# A nanobody against the pathogenicity locus protein

The nanobody covers a patch of the pathogenicity locus protein where a loop runs into a short helix, alongside a hydrophobic stretch edged by an aspartate and a pair of neighbouring tryptophans.

Target sequence: MKRKIELKDLYSVGEATLRDFALLGIKTVSQLKKKNARSLYVKLSKIIGQKLDPCVEDVFSAAIAQARNPALPKEQRNWWYWSKIRKLRKF

Starting nanobody: QVQLVESGGGLVQAGGSLRLSCAVSGRTLSRYAVGWFRQAPGKEREFVATILWGDGKTLYADSVKGRFTISRDTAKNMVFLQMNSLKIEDTALYYCAVTFGDNLGSLTPEEAYLYWGQGTQVTVSS

In silico complex, binder last:
Amino acid sequence: MKRKIELKDLYSVGEATLRDFALLGIKTVSQLKKKNARSLYVKLSKIIGQKLDPCVEDVFSAAIAQARNPALPKEQRNWWYWSKIRKLRKF
Amino acid sequence: QVQLVESGGGLVQAGGSLRLSCAVSGRTLSRYAVGWFRQAPGKEREFVATILWGDGKTLYADSVKGRFTISRDTAKNMVFLQMNSLKIEDTALYYCAVTFGDNLGSLTPEEAYLYWGQGTQVTVSS
Repeated sequence: MKRKIELKDLYSVGEATLRDFALLGIKTVSQLKKKNARSLYVKLSKIIGQKLDPCVEDVFSAAIAQARNPALPKEQRNWWYWSKIRKLRKF
Repeated sequence: QVQLVESGGGLVQAGGSLRLSCAVSGRTLSRYAVGWFRQAPGKEREFVATILWGDGKTLYADSVKGRFTISRDTAKNMVFLQMNSLKIEDTALYYCAVTFGDNLGSLTPEEAYLYWGQGTQVTVSS
């Protein structure tokens, strides 16, 4: 019997990120498919009551990309791939 | 801006021990990992060990497992690498590096690390 893919199975997602998802009400990979990384970052910042490290958004981007594409290229599963993209868009 | 300063390198005979220190400043580390990498002359920089700041979980390269211990002092914002049973092949420039994240399995490539120290030389002689 094959195990269903869970949030903990996503590359770049560790225990702190799983706690973030819990605070955001996200329990499944299916739920994550519908989300936007920047929106989650902003919402989480409000819940915690302080500005979060921008890399939190990059982990969310990696997780969402994996949720949407089970065949996501390995490079794009790394949160630092998304960090580079985010930093380029700042300029 | 994060600054990393390594210290504790030097010359040591094979079989000996040495302790490296890394002082990290300019940032709260709660969601970060601090790692050690090394680069021998003519070789690519390679992963040695990393520690998650929040819970202290560790990961080691197979080549140093059982001989090296990474640890942290959260009050002083310092990370240490205790190196025992040193071998000639441990000779290298040792770098301290910091990254964001808490998935140890994704933190072995040097590309994952955001900030780097200048390195401290460890030389193991026969």

Numbering runs sequentially along each chain and follows no antibody scheme. All structures and changes in binding here come from computation, and none has been checked by measurement. Each step mutates the binder and is compared with the incumbent, the best design so far.

## Step 1: K57Y + D102F

Q: K57 in CDR2 forms a salt bridge with target E15, while D102 in CDR3 hydrogen-bonds to the target backbone from G14 to T17. What happens when both turn aromatic?

A: Predicted affinity decreases, and the starting design stays. The variant cannot be placed reliably, so its contacts are unknown. Losing the salt bridge or forcing a ring against the start of a helix could be responsible.

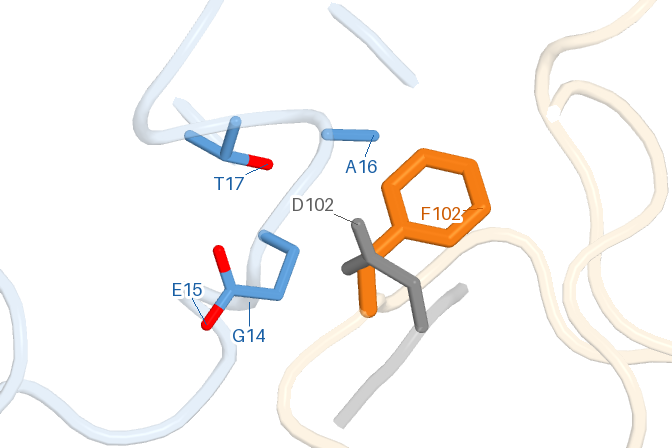
D102F near target G14 to T17, with the old side chain gray, the new one orange and target residues blue. Dashes in these pictures mark polar contacts in a single prediction; the text goes by what most predictions agree on, which may be fewer bonds.

## Step 2: G101D + D102S

Q: In CDR3, G101 has no lasting contact, and D102 holds the target backbone at G14 to T17. What does shifting the aspartate one place do?

A: The modelled interaction gets stronger, making this the incumbent. D101 grazes target A16, and S102 rests against target S12. Binder N103 gains a hydrogen bond to the target's L10 backbone, and binder P109 reaches target W80. The old aspartate's bonds are evidently dispensable, perhaps because a small, neutral serine lets the loop settle differently.

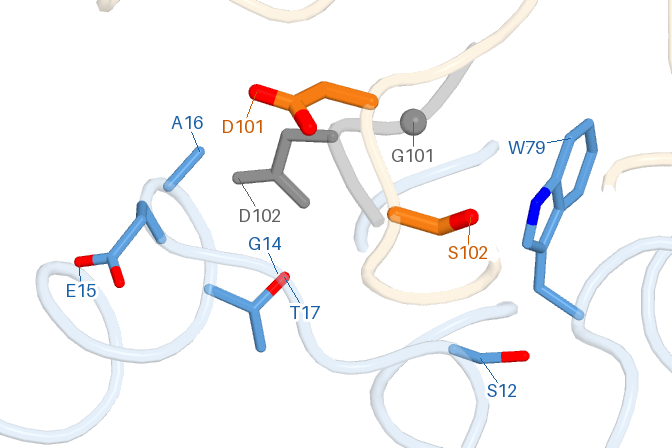
G101D and D102S with target S12, G14 to T17 and W79.

## Step 3: L52K + L114M

Q: Binder L52 in CDR2 makes no consistent contact, and L114 in CDR3 leans on target W79. How do lysine and methionine compare?

A: Predicted affinity rises sharply, and both mutations are kept. K52 still has no regular partner, but M114 touches target C55 as well as W79, and binder Y115 gains a hydrogen bond to target D53. Methionine's flexible reach is a plausible cause, though an indirect effect of K52 cannot be excluded.

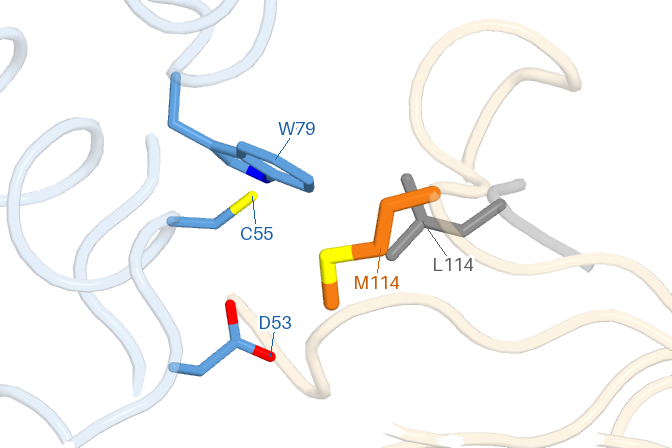
L114M beside target D53, C55 and W79.

## Step 4: F100Y + S102D

Q: F100 in CDR3 lies against target D53, C55, V56, V59 and W79, and S102 touches target S12. What comes of adding a hydroxyl and restoring the aspartate?

A: The modelled interaction gets much weaker, so the incumbent stands. Y100 keeps the hydrophobic contacts but leaves D53, and D102 touches S12 and W79. Binder N103 loses hydrogen bonds to the target backbone at K8 and S12. Either new polar group may be costly beside this greasy surface.

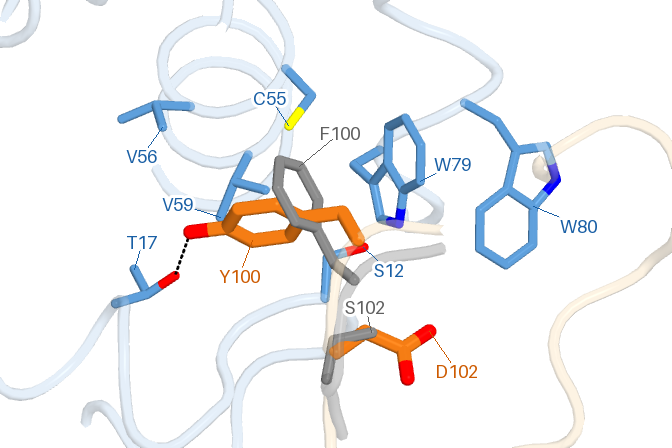
F100Y and S102D with target S12, C55, V56, V59, W79 and W80.

## Step 5: G54S + F100M

Q: G54 in CDR2 has no stable contact, while F100 covers the hydrophobic patch around target V56. What do serine and methionine bring?

A: Predicted affinity increases, and this variant becomes the incumbent. S54 brushes target E15 and R19, and M100 keeps C55, V56, V59 and W79. Binder Y32 now lies against target D53, and binder R31 reaches target L52. A flexible chain may fill the patch while leaving CDR1 more room, although S54 could also contribute.

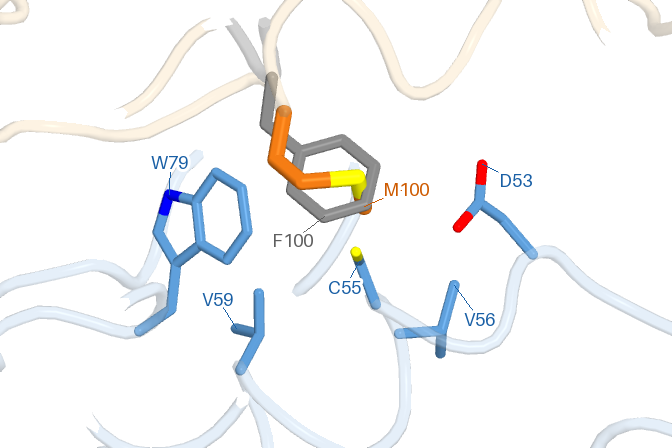
F100M among target D53, C55, V56, V59 and W79.

## Step 6: A112W + Y115W

Q: In CDR3, A112 sits against target W80, and Y115 hydrogen-bonds to target D53. How does tryptophan fare at both sites?

A: Predicted affinity falls steeply, and neither mutation is kept. W112 meets target N78 in place of W80, while W115 touches D53 without the hydrogen bond. Binder Y32 loses its bond to D53 too, suggesting that the added bulk shifts the nanobody.

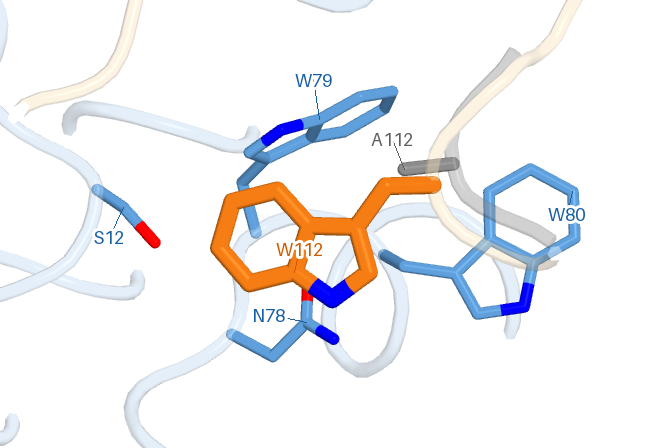
A112W with target S12, N78, W79 and W80.

## Step 7: T99V + Y115F

Q: T99 in CDR3 only skims target W79, and Y115 bonds to target D53. What if each loses its hydroxyl?

A: The incumbent remains, as the modelled interaction gets far weaker. V99 sits more firmly on W79, but F115 hardly reaches D53. The missing hydrogen bond is a likely cost, though the valine is not tested alone.

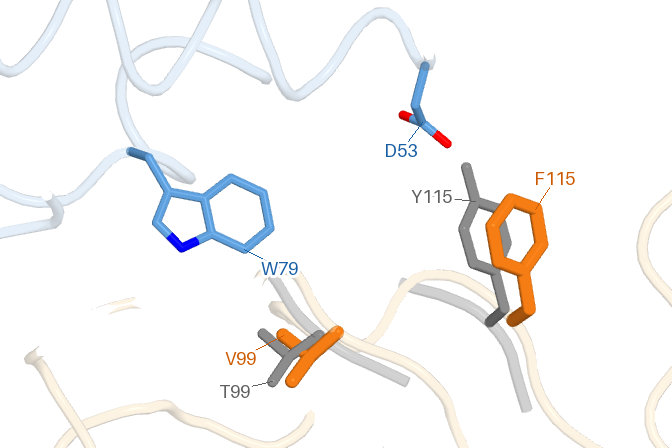
T99V and Y115F near target D53 and W79.

## Step 8: Y32A + A112P

Q: Y32 in CDR1 lies against target D53 and hydrogen-bonds to it, and A112 touches target W80. What follows from alanine and proline?

A: There is a large decrease in predicted affinity, and the pair is dropped. No dependable binding arrangement emerges. Alanine cannot supply the tyrosine's hydrogen bond, and proline may distort CDR3, but both explanations are conjecture.

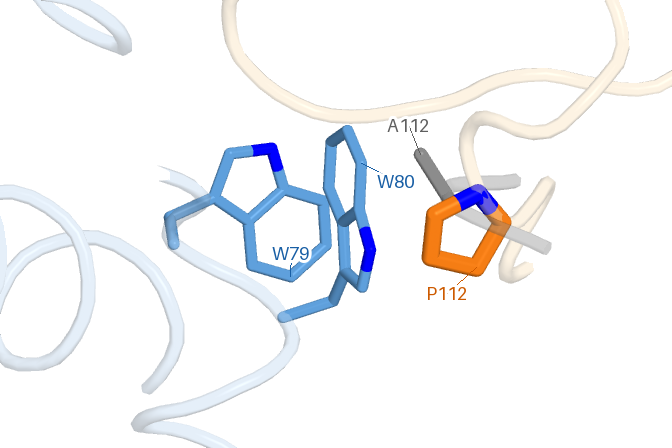
A112P next to target W79 and W80.

## Step 9: R27M + L104G

Q: R27 in CDR1 forms a salt bridge with target D53, and L104 in CDR3 nestles against target Y11, S12 and W80. What do methionine and glycine change?

A: Predicted affinity falls, leaving the incumbent in place. M27 loses steady contact with the target, and G104 only grazes Y11. The lost charge pair and the lost hydrophobic cover may both matter.

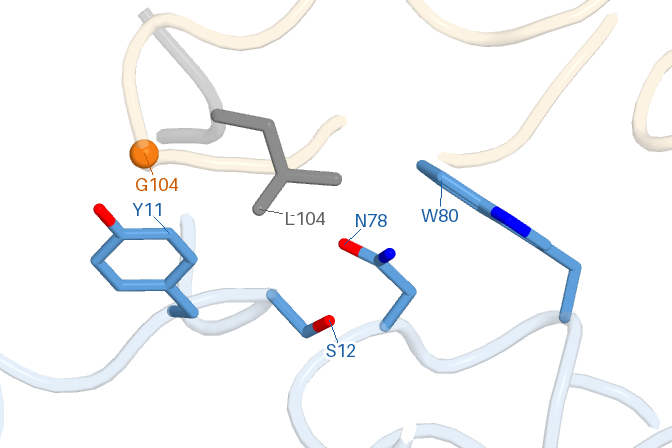
L104G with target Y11, S12, N78 and W80.

## Step 10: S102R + E111D

Q: S102 touches target S12, while E111 in CDR3 rests on target W80 and pairs with target K84. What if the first grows and the second shortens?

A: The modelled interaction gets weaker, and the variant is set aside. D111 keeps the salt bridge but no longer reaches W80. R102 adds a W80 contact while binder L104 loses its own, so the arginine may simply displace a better-suited neighbour.

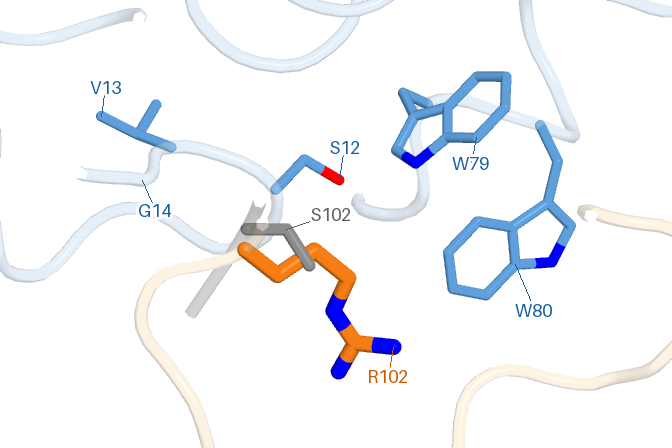
S102R with target S12, V13, G14, W79 and W80.

## Step 11: Y32L + P109A

Q: Y32 bonds to target D53, and P109 in CDR3 lies on target W80. How do leucine and alanine do?

A: Predicted affinity decreases markedly, so the incumbent holds. A109 still touches W80, but L32 has no lasting contact, and binder R31 comes away from target L52 and V56. This points toward a loosened CDR1, though proline's stiffness may also be missed.

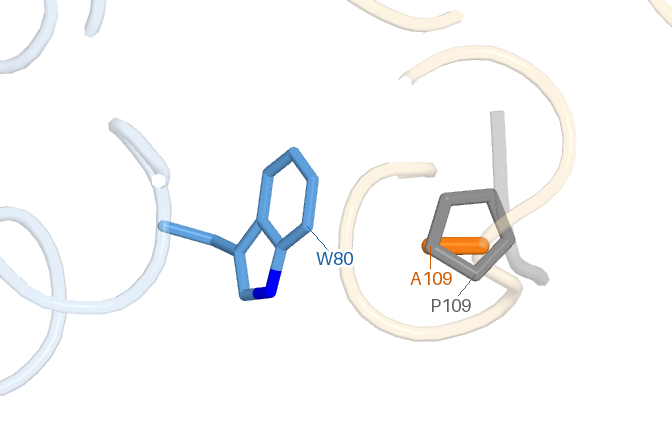
P109A beside target W80.

## Step 12: S30Q + Y32I

Q: S30 in CDR1 lightly touches target A16 and R19, and Y32 engages target D53. What do glutamine and isoleucine do here?

A: A much weaker modelled interaction keeps the incumbent unchanged. Q30 remains peripheral, I32 makes no regular contact, and binder R27 loses its salt bridge with D53. The tyrosine may help hold its neighbours around that aspartate.

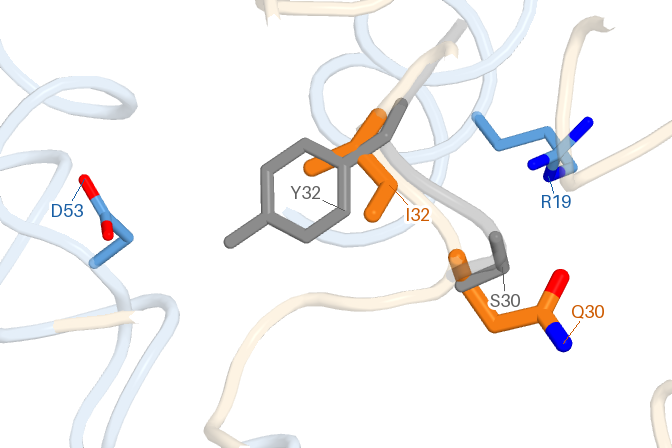
S30Q and Y32I with target R19 and D53.

## Step 13: R31N + N103S

Q: R31 in CDR1 pairs with target D20 and touches A16, L52 and V56. N103 in CDR3 hydrogen-bonds to the target backbone at K8, L10, S12 and V13. What is the effect of shorter polar residues?

A: Predicted affinity falls a long way, and both are discarded. N31 trades the salt bridge for a hydrogen bond and misses target L52. S103 loses the K8 bond and the snug fit against V13. Reach seems important, as may be the arginine's charge.

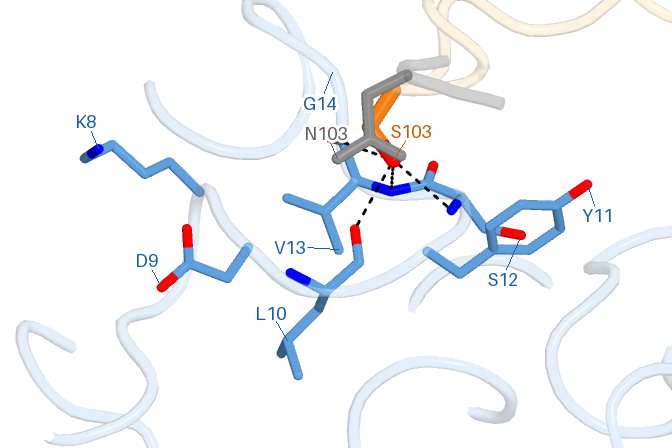
N103S along the target segment from K8 to G14.

## Step 14: M100F + S102D

Q: M100 covers target C55, V56, V59 and W79, and S102 touches target S12. What happens when both revert to their starting residues?

A: The modelled interaction gets considerably weaker, and the incumbent stays. F100 touches the same residues, while D102 makes a backbone hydrogen bond to target G14. Binder N103 loses its bond to target K8, as in step 4. D102 is common to both steps and may sit poorly beside binder D101, though each also puts a ring at position 100.

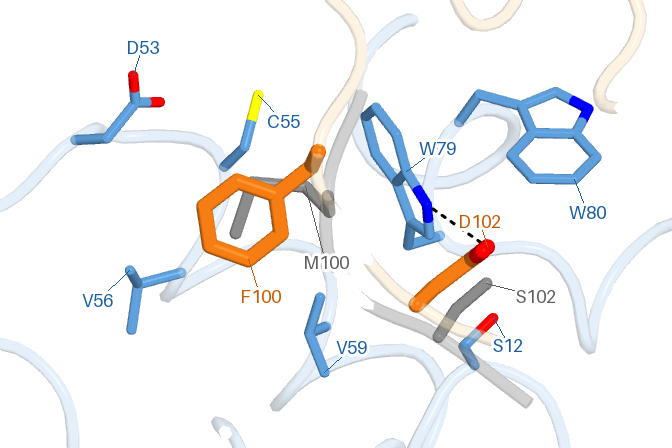
M100F and S102D with target S12, D53, C55, V56, V59, W79 and W80.

## Step 15: S30D + Y32L

Q: S30 skims target A16 and R19, and Y32 bonds to target D53. What results from an aspartate near that arginine, together with leucine?

A: Predicted affinity decreases greatly, and nothing is carried forward. D30 forms no salt bridge, and L32 again lacks a steady partner. Every variant lacking Y32 fares much worse, which implicates the tyrosine even though it never changes alone.

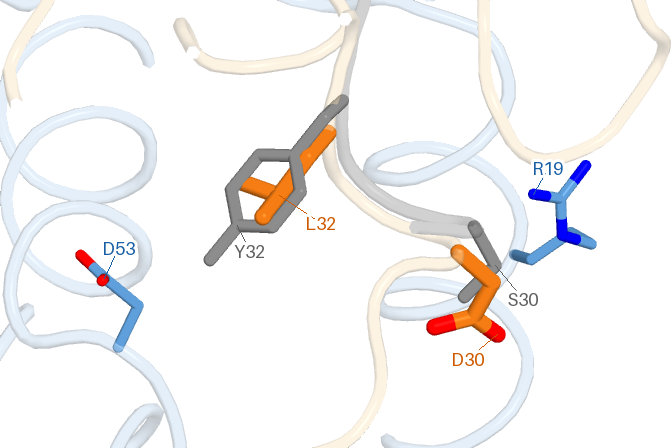
S30D and Y32L near target R19 and D53.

## Step 16: S54F + A112R

Q: S54 brushes target E15 and R19, and A112 touches target W80. How do larger side chains fare?

A: The incumbent is retained, since predicted affinity falls substantially. F54 lies against R19 and R112 against W80, yet binder R27 loses its salt bridge to target D53. Extra bulk may lever CDR1 out of position.

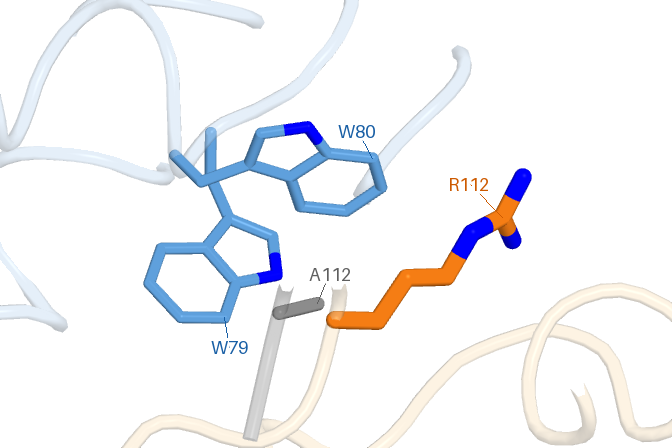
A112R beside target W79 and W80.

## Step 17: L104R + A112L

Q: L104 contacts target Y11, S12 and W80, and A112 also meets W80. What do arginine and leucine make of this corner?

A: The modelled interaction gets far weaker, and the variant is not kept. Its placement is too uncertain for contacts to be read. Charge at 104 or crowding at 112 could be the cause.

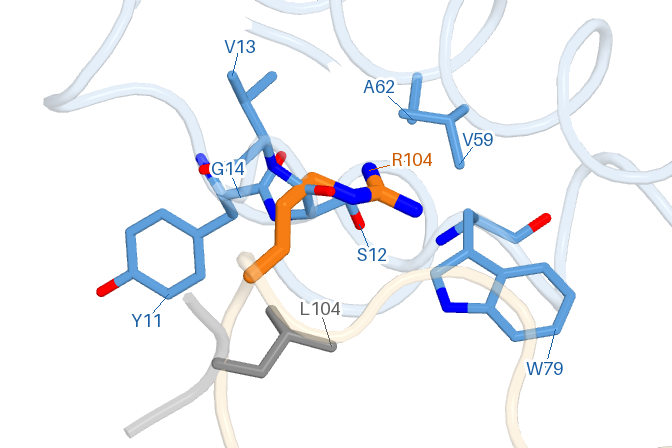
L104R, laid onto the earlier design's pose, with target Y11 to G14, V59, A62 and W79.

## The final design

The best design comes from step 5 and carries L52K + G54S + F100M + G101D + D102S + L114M. Its predicted affinity is far above that of the start, and its interface is modelled with confidence.

Final nanobody: QVQLVESGGGLVQAGGSLRLSCAVSGRTLSRYAVGWFRQAPGKEREFVATIKWSDGKTLYADSVKGRFTISRDTAKNMVFLQMNSLKIEDTALYYCAVTMDSNLGSLTPEEAYMYWGQGTQVTVSS

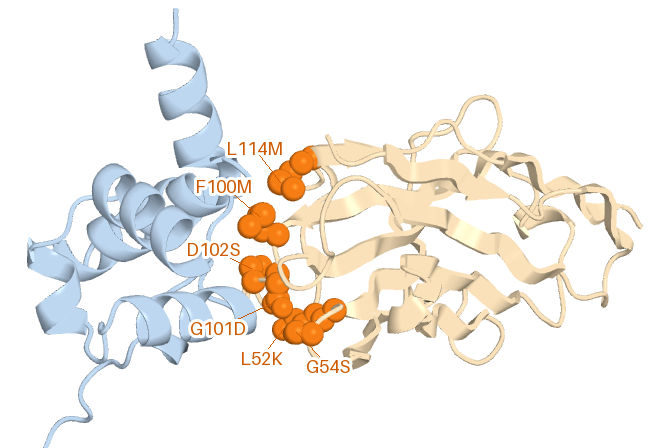
The final complex, with the target pale blue, the binder pale orange and side chains that differ from the start as orange spheres.

## What this target wants

Mutations come in pairs throughout, so preferences at single positions are inferences. Around target D53, the predictions favor a positive charge at binder position 27 and hydrogen-bonding tyrosines at 32 and 115. Binder R31 adds a long side chain that pairs with target D20.

For the hydrophobic patch of target C55, V56, V59 and W79, they favor flexible methionines at binder positions 100 and 114. Along the target backbone from K8 to V13, they favor asparagine at 103, with a small, neutral residue at 102. Target W80 is best surrounded by binder L104, P109, a small A112 and E111, which also pairs with target K84.

The predictions weigh against aliphatic replacements for binder Y32, removing the hydroxyl at 115, bulk or proline at 112, charge or bulk at 102, and shortening the side chains at 31, 103 and 104.